# Mutations in a minibinder against an Imm32 family immunity protein

The target is an Imm32 family immunity protein from Actinomycetes.

Target sequence: MKVLRGTEYRELEISGSRAELQALGQALQSGEGQIDVPKDPNPEPYDSSLSRIDFRVTSGKITMSTTGETLKIQGAQEFFAVLADHIESFGAEADLDSHIHIDYFPGHDYLTEGSESLVLCFDKATQAAPDESRTA

Starting binder sequence: QRFIYYYTLNKLITAEDRQRLTELAREVKDELGIVVGLEYEHKEDGNGNGSSTVKVDAPAEVIKLFVALLDEIQNQ

All structures here are computer models of the binder with its target, and all binding outcomes are predictions drawn from them, not measurements.

## R18N, R26I, E41S and E44Q

Together, R18N, R26I, E41S and E44Q were predicted to impair binding severely relative to the starting design. The variant could not be placed reliably on the target. On the binder's first helix, R18 had formed salt bridges with target E11 and D103, and R26 with target E113. Losing those charges probably mattered, although the mutations on the binder's second strand, at 41 and 44, may have contributed.

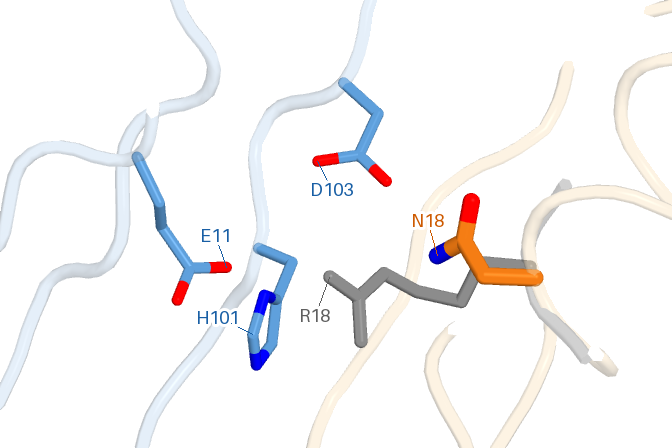
R18N near target E11, H101 and D103, with the variant laid onto the earlier pose, the old side chain gray, the new one orange and target residues blue. In every panel, a dashed line is a polar contact in that particular model; the discussion ignores those that don't recur across predictions.

## K29M, V35N, Y40L and K43H

The design with K29M, V35N, Y40L and K43H ranked far lower than the start, and its position on the target was uncertain. Binder K29 and V35 had rested against the target loop around G107, Y40 against target H101 and D103, and K43 had made a salt bridge with target D95. With so much altered, no single mutation could be blamed.

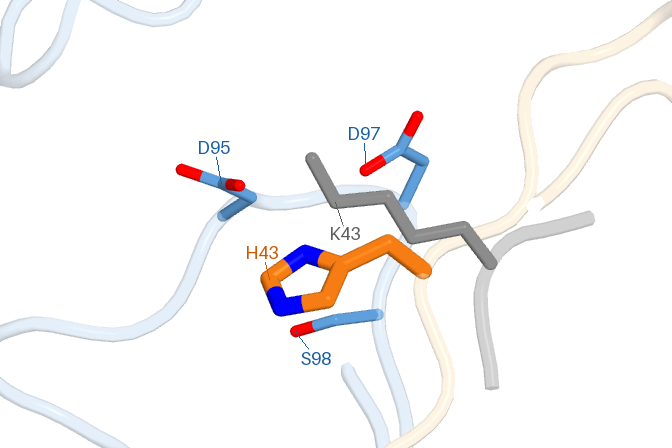
K43H with target D95, D97 and S98.

## Y40L and K43Q

Y40L with K43Q also came out far behind in the prediction, again without a dependable model of the complex. Leucine lacks the flat ring that binder Y40 laid against target H101, and glutamine lacks the charge that K43 offered target D95. Either loss, or both, could have unsettled the pairing between the binder's second strand and the target's strand.

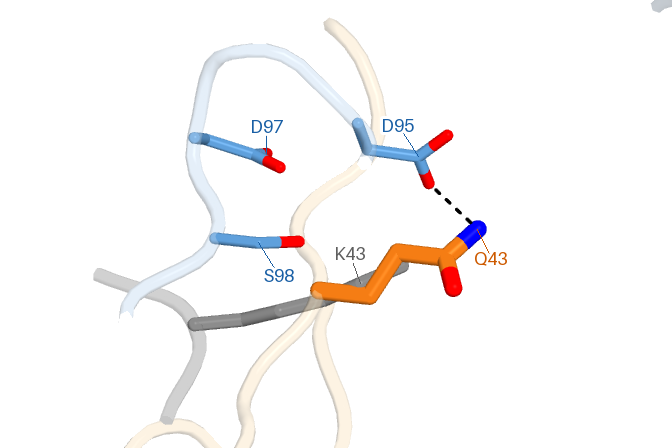
K43Q with target D95, D97 and S98.

## Y40F

On its own, Y40F ranked lower than the start. Phenylalanine kept the backbone hydrogen bond to target H101 and still lay against H101 and D103, but its neighbors shifted. Binder R18 lost its hydrogen bond to H101 and E44 its backbone bond to target D97, while E39 replaced E41 against target I100. New contacts from binder E41 to target S98 and from K43 to D97 apparently did not compensate. The tyrosine hydroxyl may suit this polar patch better than a bare ring.

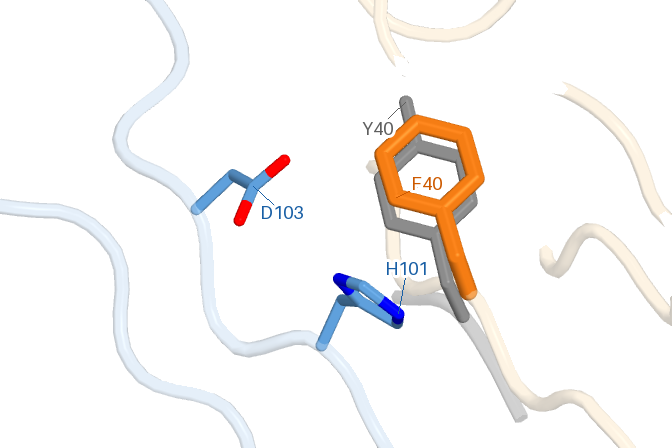
Y40F with target H101 and D103.

## E16K and G50A

E16K and G50A were together predicted to improve binding, and this became the best design so far. Neither position had been in regular contact with the target. Afterward, K16 on the first helix only grazed target Y9, and A50 on the third strand remained out of contact, so the contacts explained little. Lysine may be more welcome than glutamate near this acidic target, or alanine may have steadied the binder's strand.

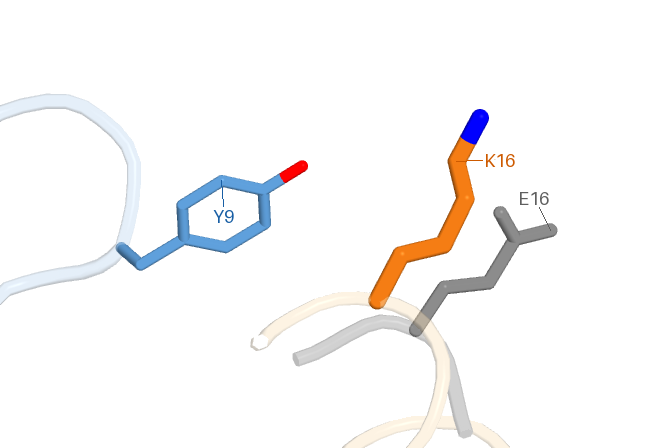
E16K with target Y9.

## A15I and Y40F

Adding A15I and Y40F put the design behind the best so far in the prediction. Binder I15 sat against target Y9, as alanine had. F40 came with much the same rearrangement as before, including loss of the backbone bond between binder E44 and target D97. That repetition pointed toward Y40F, leaving the effect of A15I unresolved.

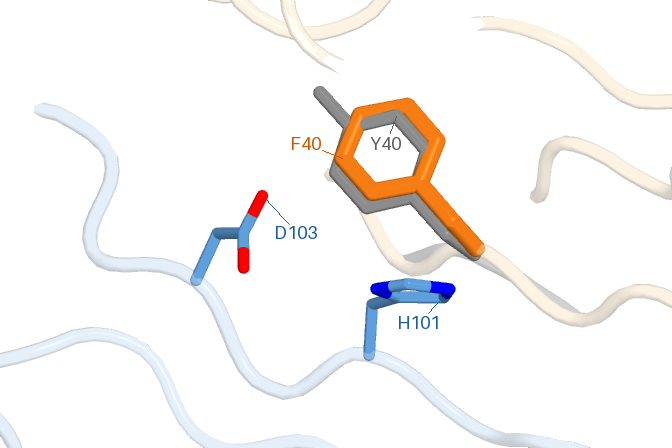
Y40F with target H101 and D103.

## A15G and R26Y

The pair A15G and R26Y was predicted to impair binding. Without a methyl group, binder position 15 kept only a faint contact with target Y9, and glycine also tends to loosen a helix. Y26 stayed against target P106, now joined by binder A25, but offered target E113 a hydrogen bond in place of a salt bridge. Either mutation could account for the decline.

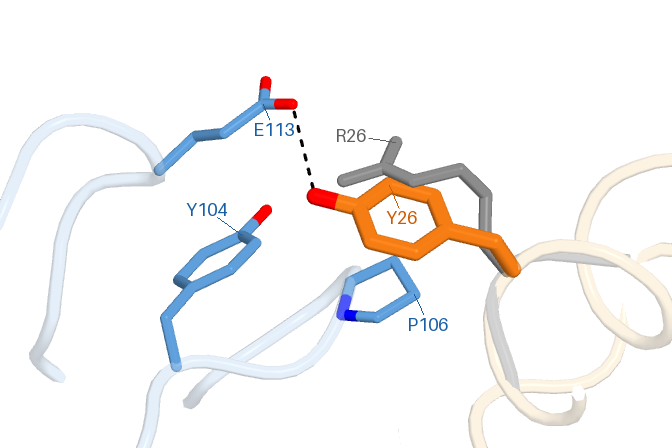
R26Y with target Y104, P106 and E113.

## A25Y

A25Y alone ranked far lower than the best design so far. Binder A25, on the first helix, had just brushed target P106, and the tyrosine variant yielded no trustworthy placement. The likely reading is that the gap between this helix and the target loop had room for a methyl group but not an aromatic ring.

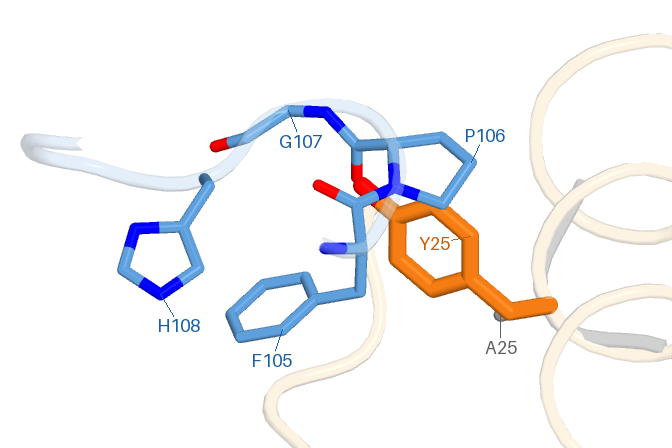
A25Y near target F105, P106, G107 and H108, with the variant laid onto the earlier pose.

## R26M

R26M was predicted to impair binding sharply. Methionine preserved the contact with target P106 but could not form the salt bridge to target E113, and binder Q19 also lost contact with target Y9. This single mutation suggested that a long nonpolar chain was not enough here, and that arginine's charged tip helped hold the helix in place.

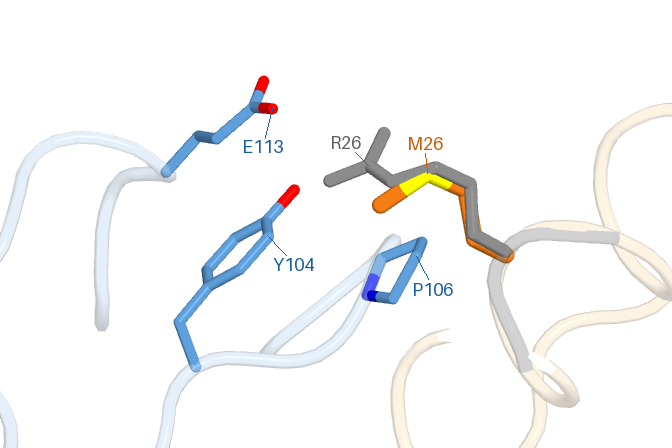
R26M with target Y104, P106 and E113.

## R26E and K29Y

With R26E and K29Y, the design ranked lower. Both new side chains touched target P106, but E26 put a negative charge beside target E113. Binder V35 gained contact with target F105, while Q19 again left Y9. The charge reversal was the likelier liability, though the contacts did not explain why this pair fell less than R26M had.

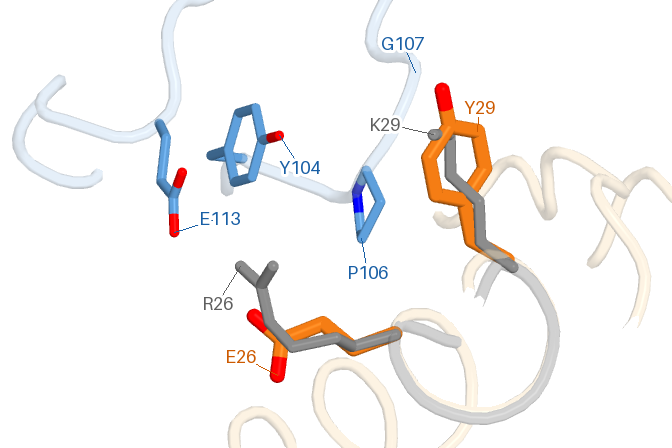
R26E and K29Y with target Y104, P106, G107 and E113.

## K29T, V35I, V36I and K43E

The combination of K29T, V35I, V36I and K43E came out far behind in the prediction, with no credible bound arrangement. K43E replaced the binder's partner for target D95 with a like charge, a plausible source of repulsion. The other mutations altered residues facing target F105, P106 and G107, so their share could not be separated.

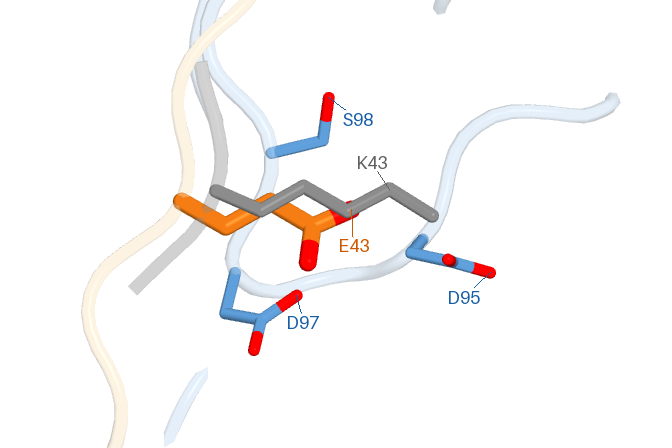
K43E with target D95, D97 and S98.

## K16V, V35L, E41Y and E44D

A design carrying K16V, V35L, E41Y and E44D ranked lower. Binder V16 made fuller contact with target Y9, L35 stayed against G107, and D44 kept the backbone bond to D97. However, Y41 touched target I100 without reaching S98, binder K29 left P106, and H42 lost its hydrogen bond to H101. More nonpolar surface did not pay off in this combination.

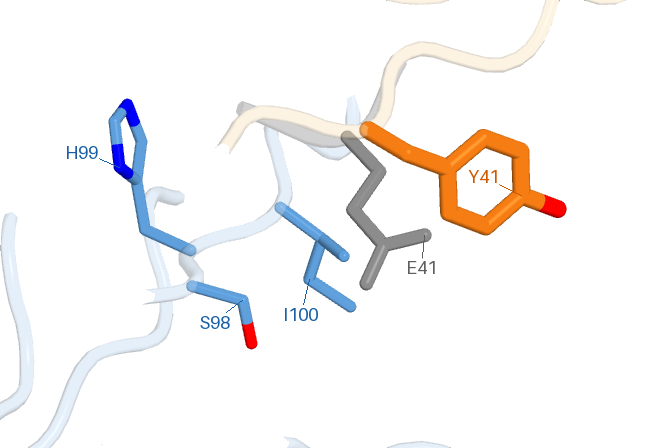
E41Y with target S98, H99 and I100.

## H42T

H42T came out ahead in the prediction and was carried forward, along with E16K and G50A. Threonine kept the backbone hydrogen bond to target H99 but gave up histidine's side-chain contacts with H99 and H101. Binder E41 gained a hydrogen bond to target S98 and K43 met D97, while E44 lost its backbone bond to D97. Similar shifts had accompanied Y40F, so they did not explain the gain. Threonine's preference for β-strands may have stabilized the segment that paired with the target.

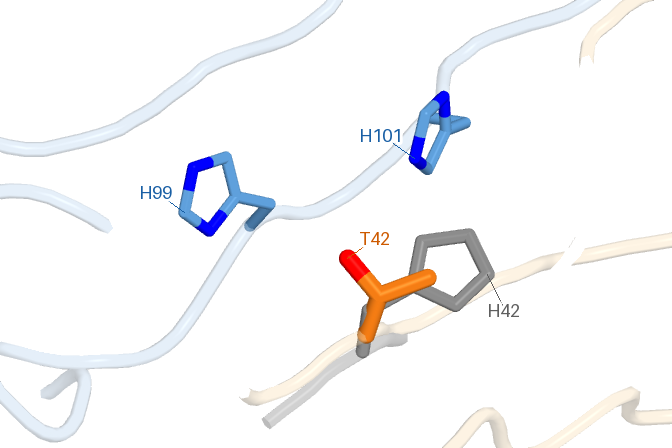
H42T with target H99 and H101.

## L12D, K29Y, E44K and F66V

Introduced together, L12D, K29Y, E44K and F66V were predicted to improve binding further, and all were kept. Binder K44 restored the backbone bond to target D97, perhaps because a negative charge had been removed beside that acidic loop. Y29 lay against target P106, though not G107 as lysine had. Binder V35 took over from L38 against target F105, T42 settled against H99, and E41 lost its bond to S98. Binder D12, in a loop, only skimmed H99, and V66, on the second helix, was away from the interface. The credit belonged to the set as a whole.

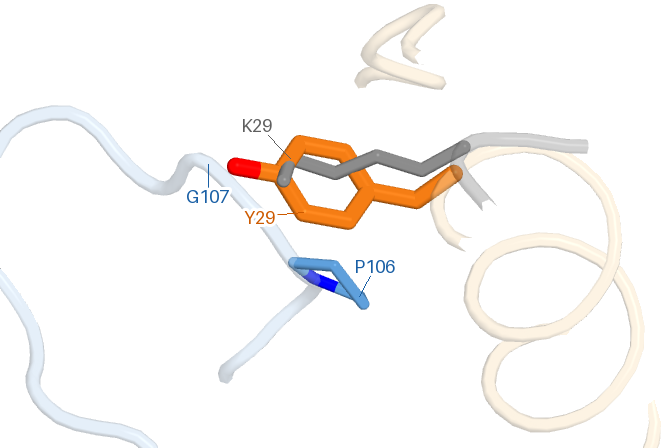
K29Y with target P106 and G107.

## R26W, Y29I, G37L and L38W

R26W, Y29I, G37L and L38W ranked far lower than the best design so far. Binder W26 spread over target Y104, P106 and E113, I29 stayed on P106, and L37 and W38 pressed against F105. Yet the salt bridge to E113 was gone, and binder Y40 lost its backbone bond to H101 and its contact with D103. The added bulk may have pried apart that end of the strand pairing.

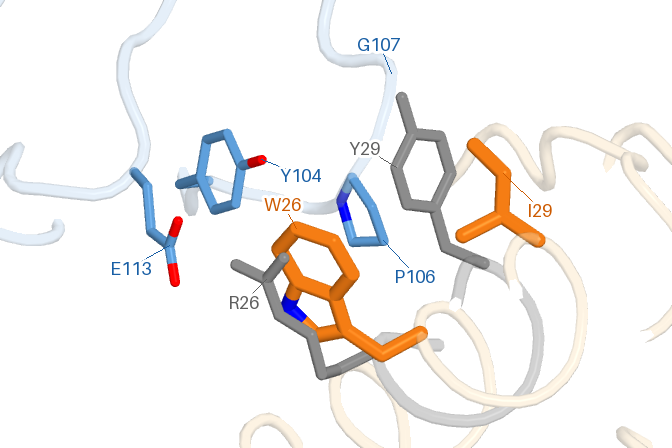
R26W and Y29I with target Y104, P106, G107 and E113.

## D12N, L38Y, E41Q and K44F

D12N, L38Y, E41Q and K44F left the ranking about level and were not kept. Binder Q41 added a hydrogen bond to target S98 while staying against I100, and F44 retained the backbone bond to D97 and reached H99. N12 lost touch with the target, and Y38 remained at the fringe of F105. These positions seemed tolerant, although opposing effects could have canceled.

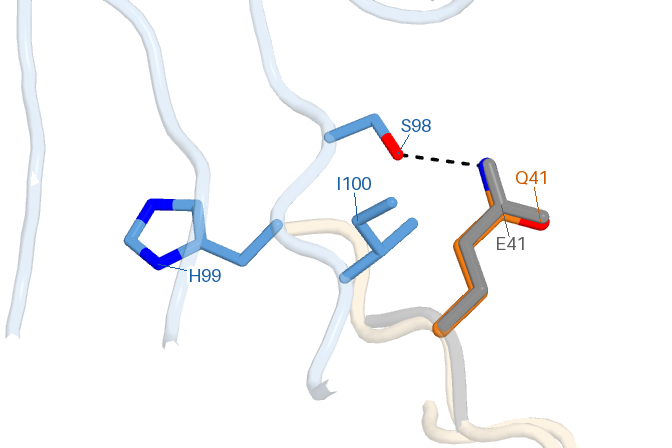
E41Q with target S98, H99 and I100.

## G37D

G37D made essentially no difference to predicted binding and was not adopted. Aspartate on the binder's second strand made closer contact with target F105 than glycine had, but it also sat near the like charge of target D109. The gain and the repulsion may have balanced.

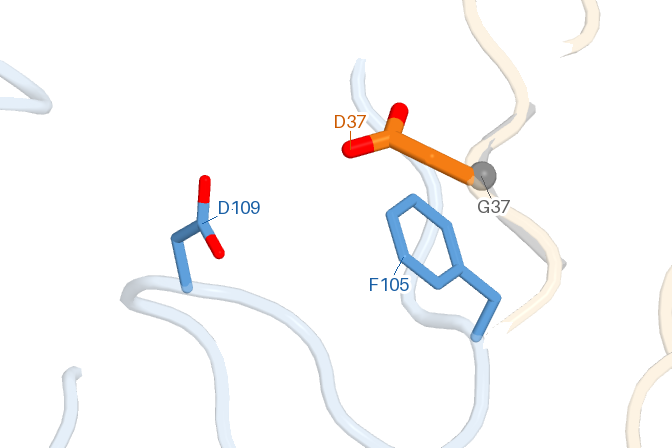
G37D with target F105 and D109.

## K16R, Q19E, Y40W and E41F

The design with K16R, Q19E, Y40W and E41F came out far behind in the prediction. Binder K16 and Q19 had both rested on target Y9, which their replacements hardly reached. W40 kept its backbone bond and contact with target H101 but lost D103, while F41 stayed against I100. The larger rings brought no new partners, and the weakened contacts at Y9 and D103 could each have contributed.

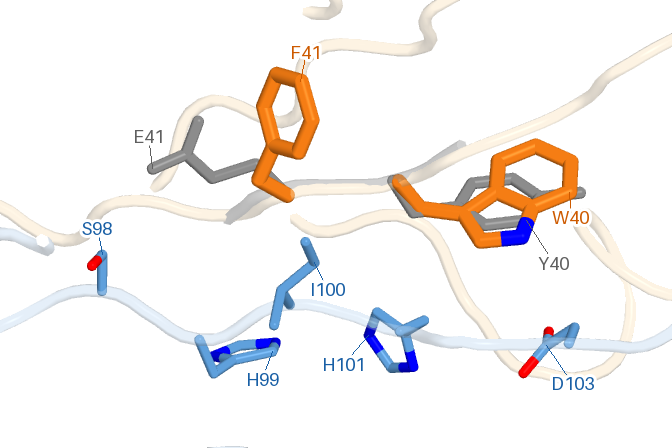
Y40W and E41F with target S98, H99, I100, H101 and D103.

## The final design and what the target favors

The best design overall carried L12D, E16K, K29Y, H42T, E44K, G50A and F66V. It ranked far higher than the start, and its interface was predicted with confidence.

Final binder sequence: QRFIYYYTLNKDITAKDRQRLTELAREVYDELGIVVGLEYETKKDGNGNASSTVKVDAPAEVIKLVVALLDEIQNQ

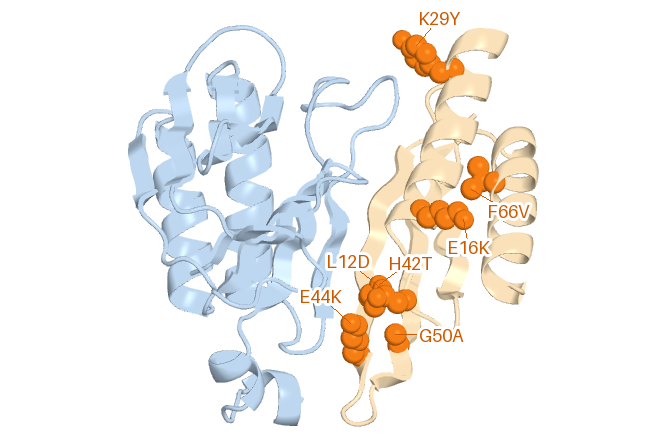
The whole final complex, with the target pale blue, the binder pale orange and side chains that differ from the start as orange spheres.

The predictions favored a binder strand paired with the target, with backbone hydrogen bonds from binder 40, 42 and 44 to target H101, H99 and D97. Tyrosine was preferred to phenylalanine at 40, and threonine to histidine at 42. Position 44 appeared flexible, with lysine and phenylalanine both occurring in high-ranking designs, while E41 lay against target I100.

Around that strand, the models favored positive side chains facing the target's acids: binder R18 with E11 and D103, R26 with E113, and K43 with D95. Every design that replaced one of them ranked lower, although only R26 was changed alone. Binder A15, K16 and Q19 covered target Y9, while Y29 and V35 met the loop from F105 to G107.

The predictions argued against giving up those charges, placing acids opposite target E113 or D95, putting a large residue at binder position 25, or loading several bulky residues against F105 and P106. Extra nonpolar contact did not make up for lost salt bridges and strand pairing.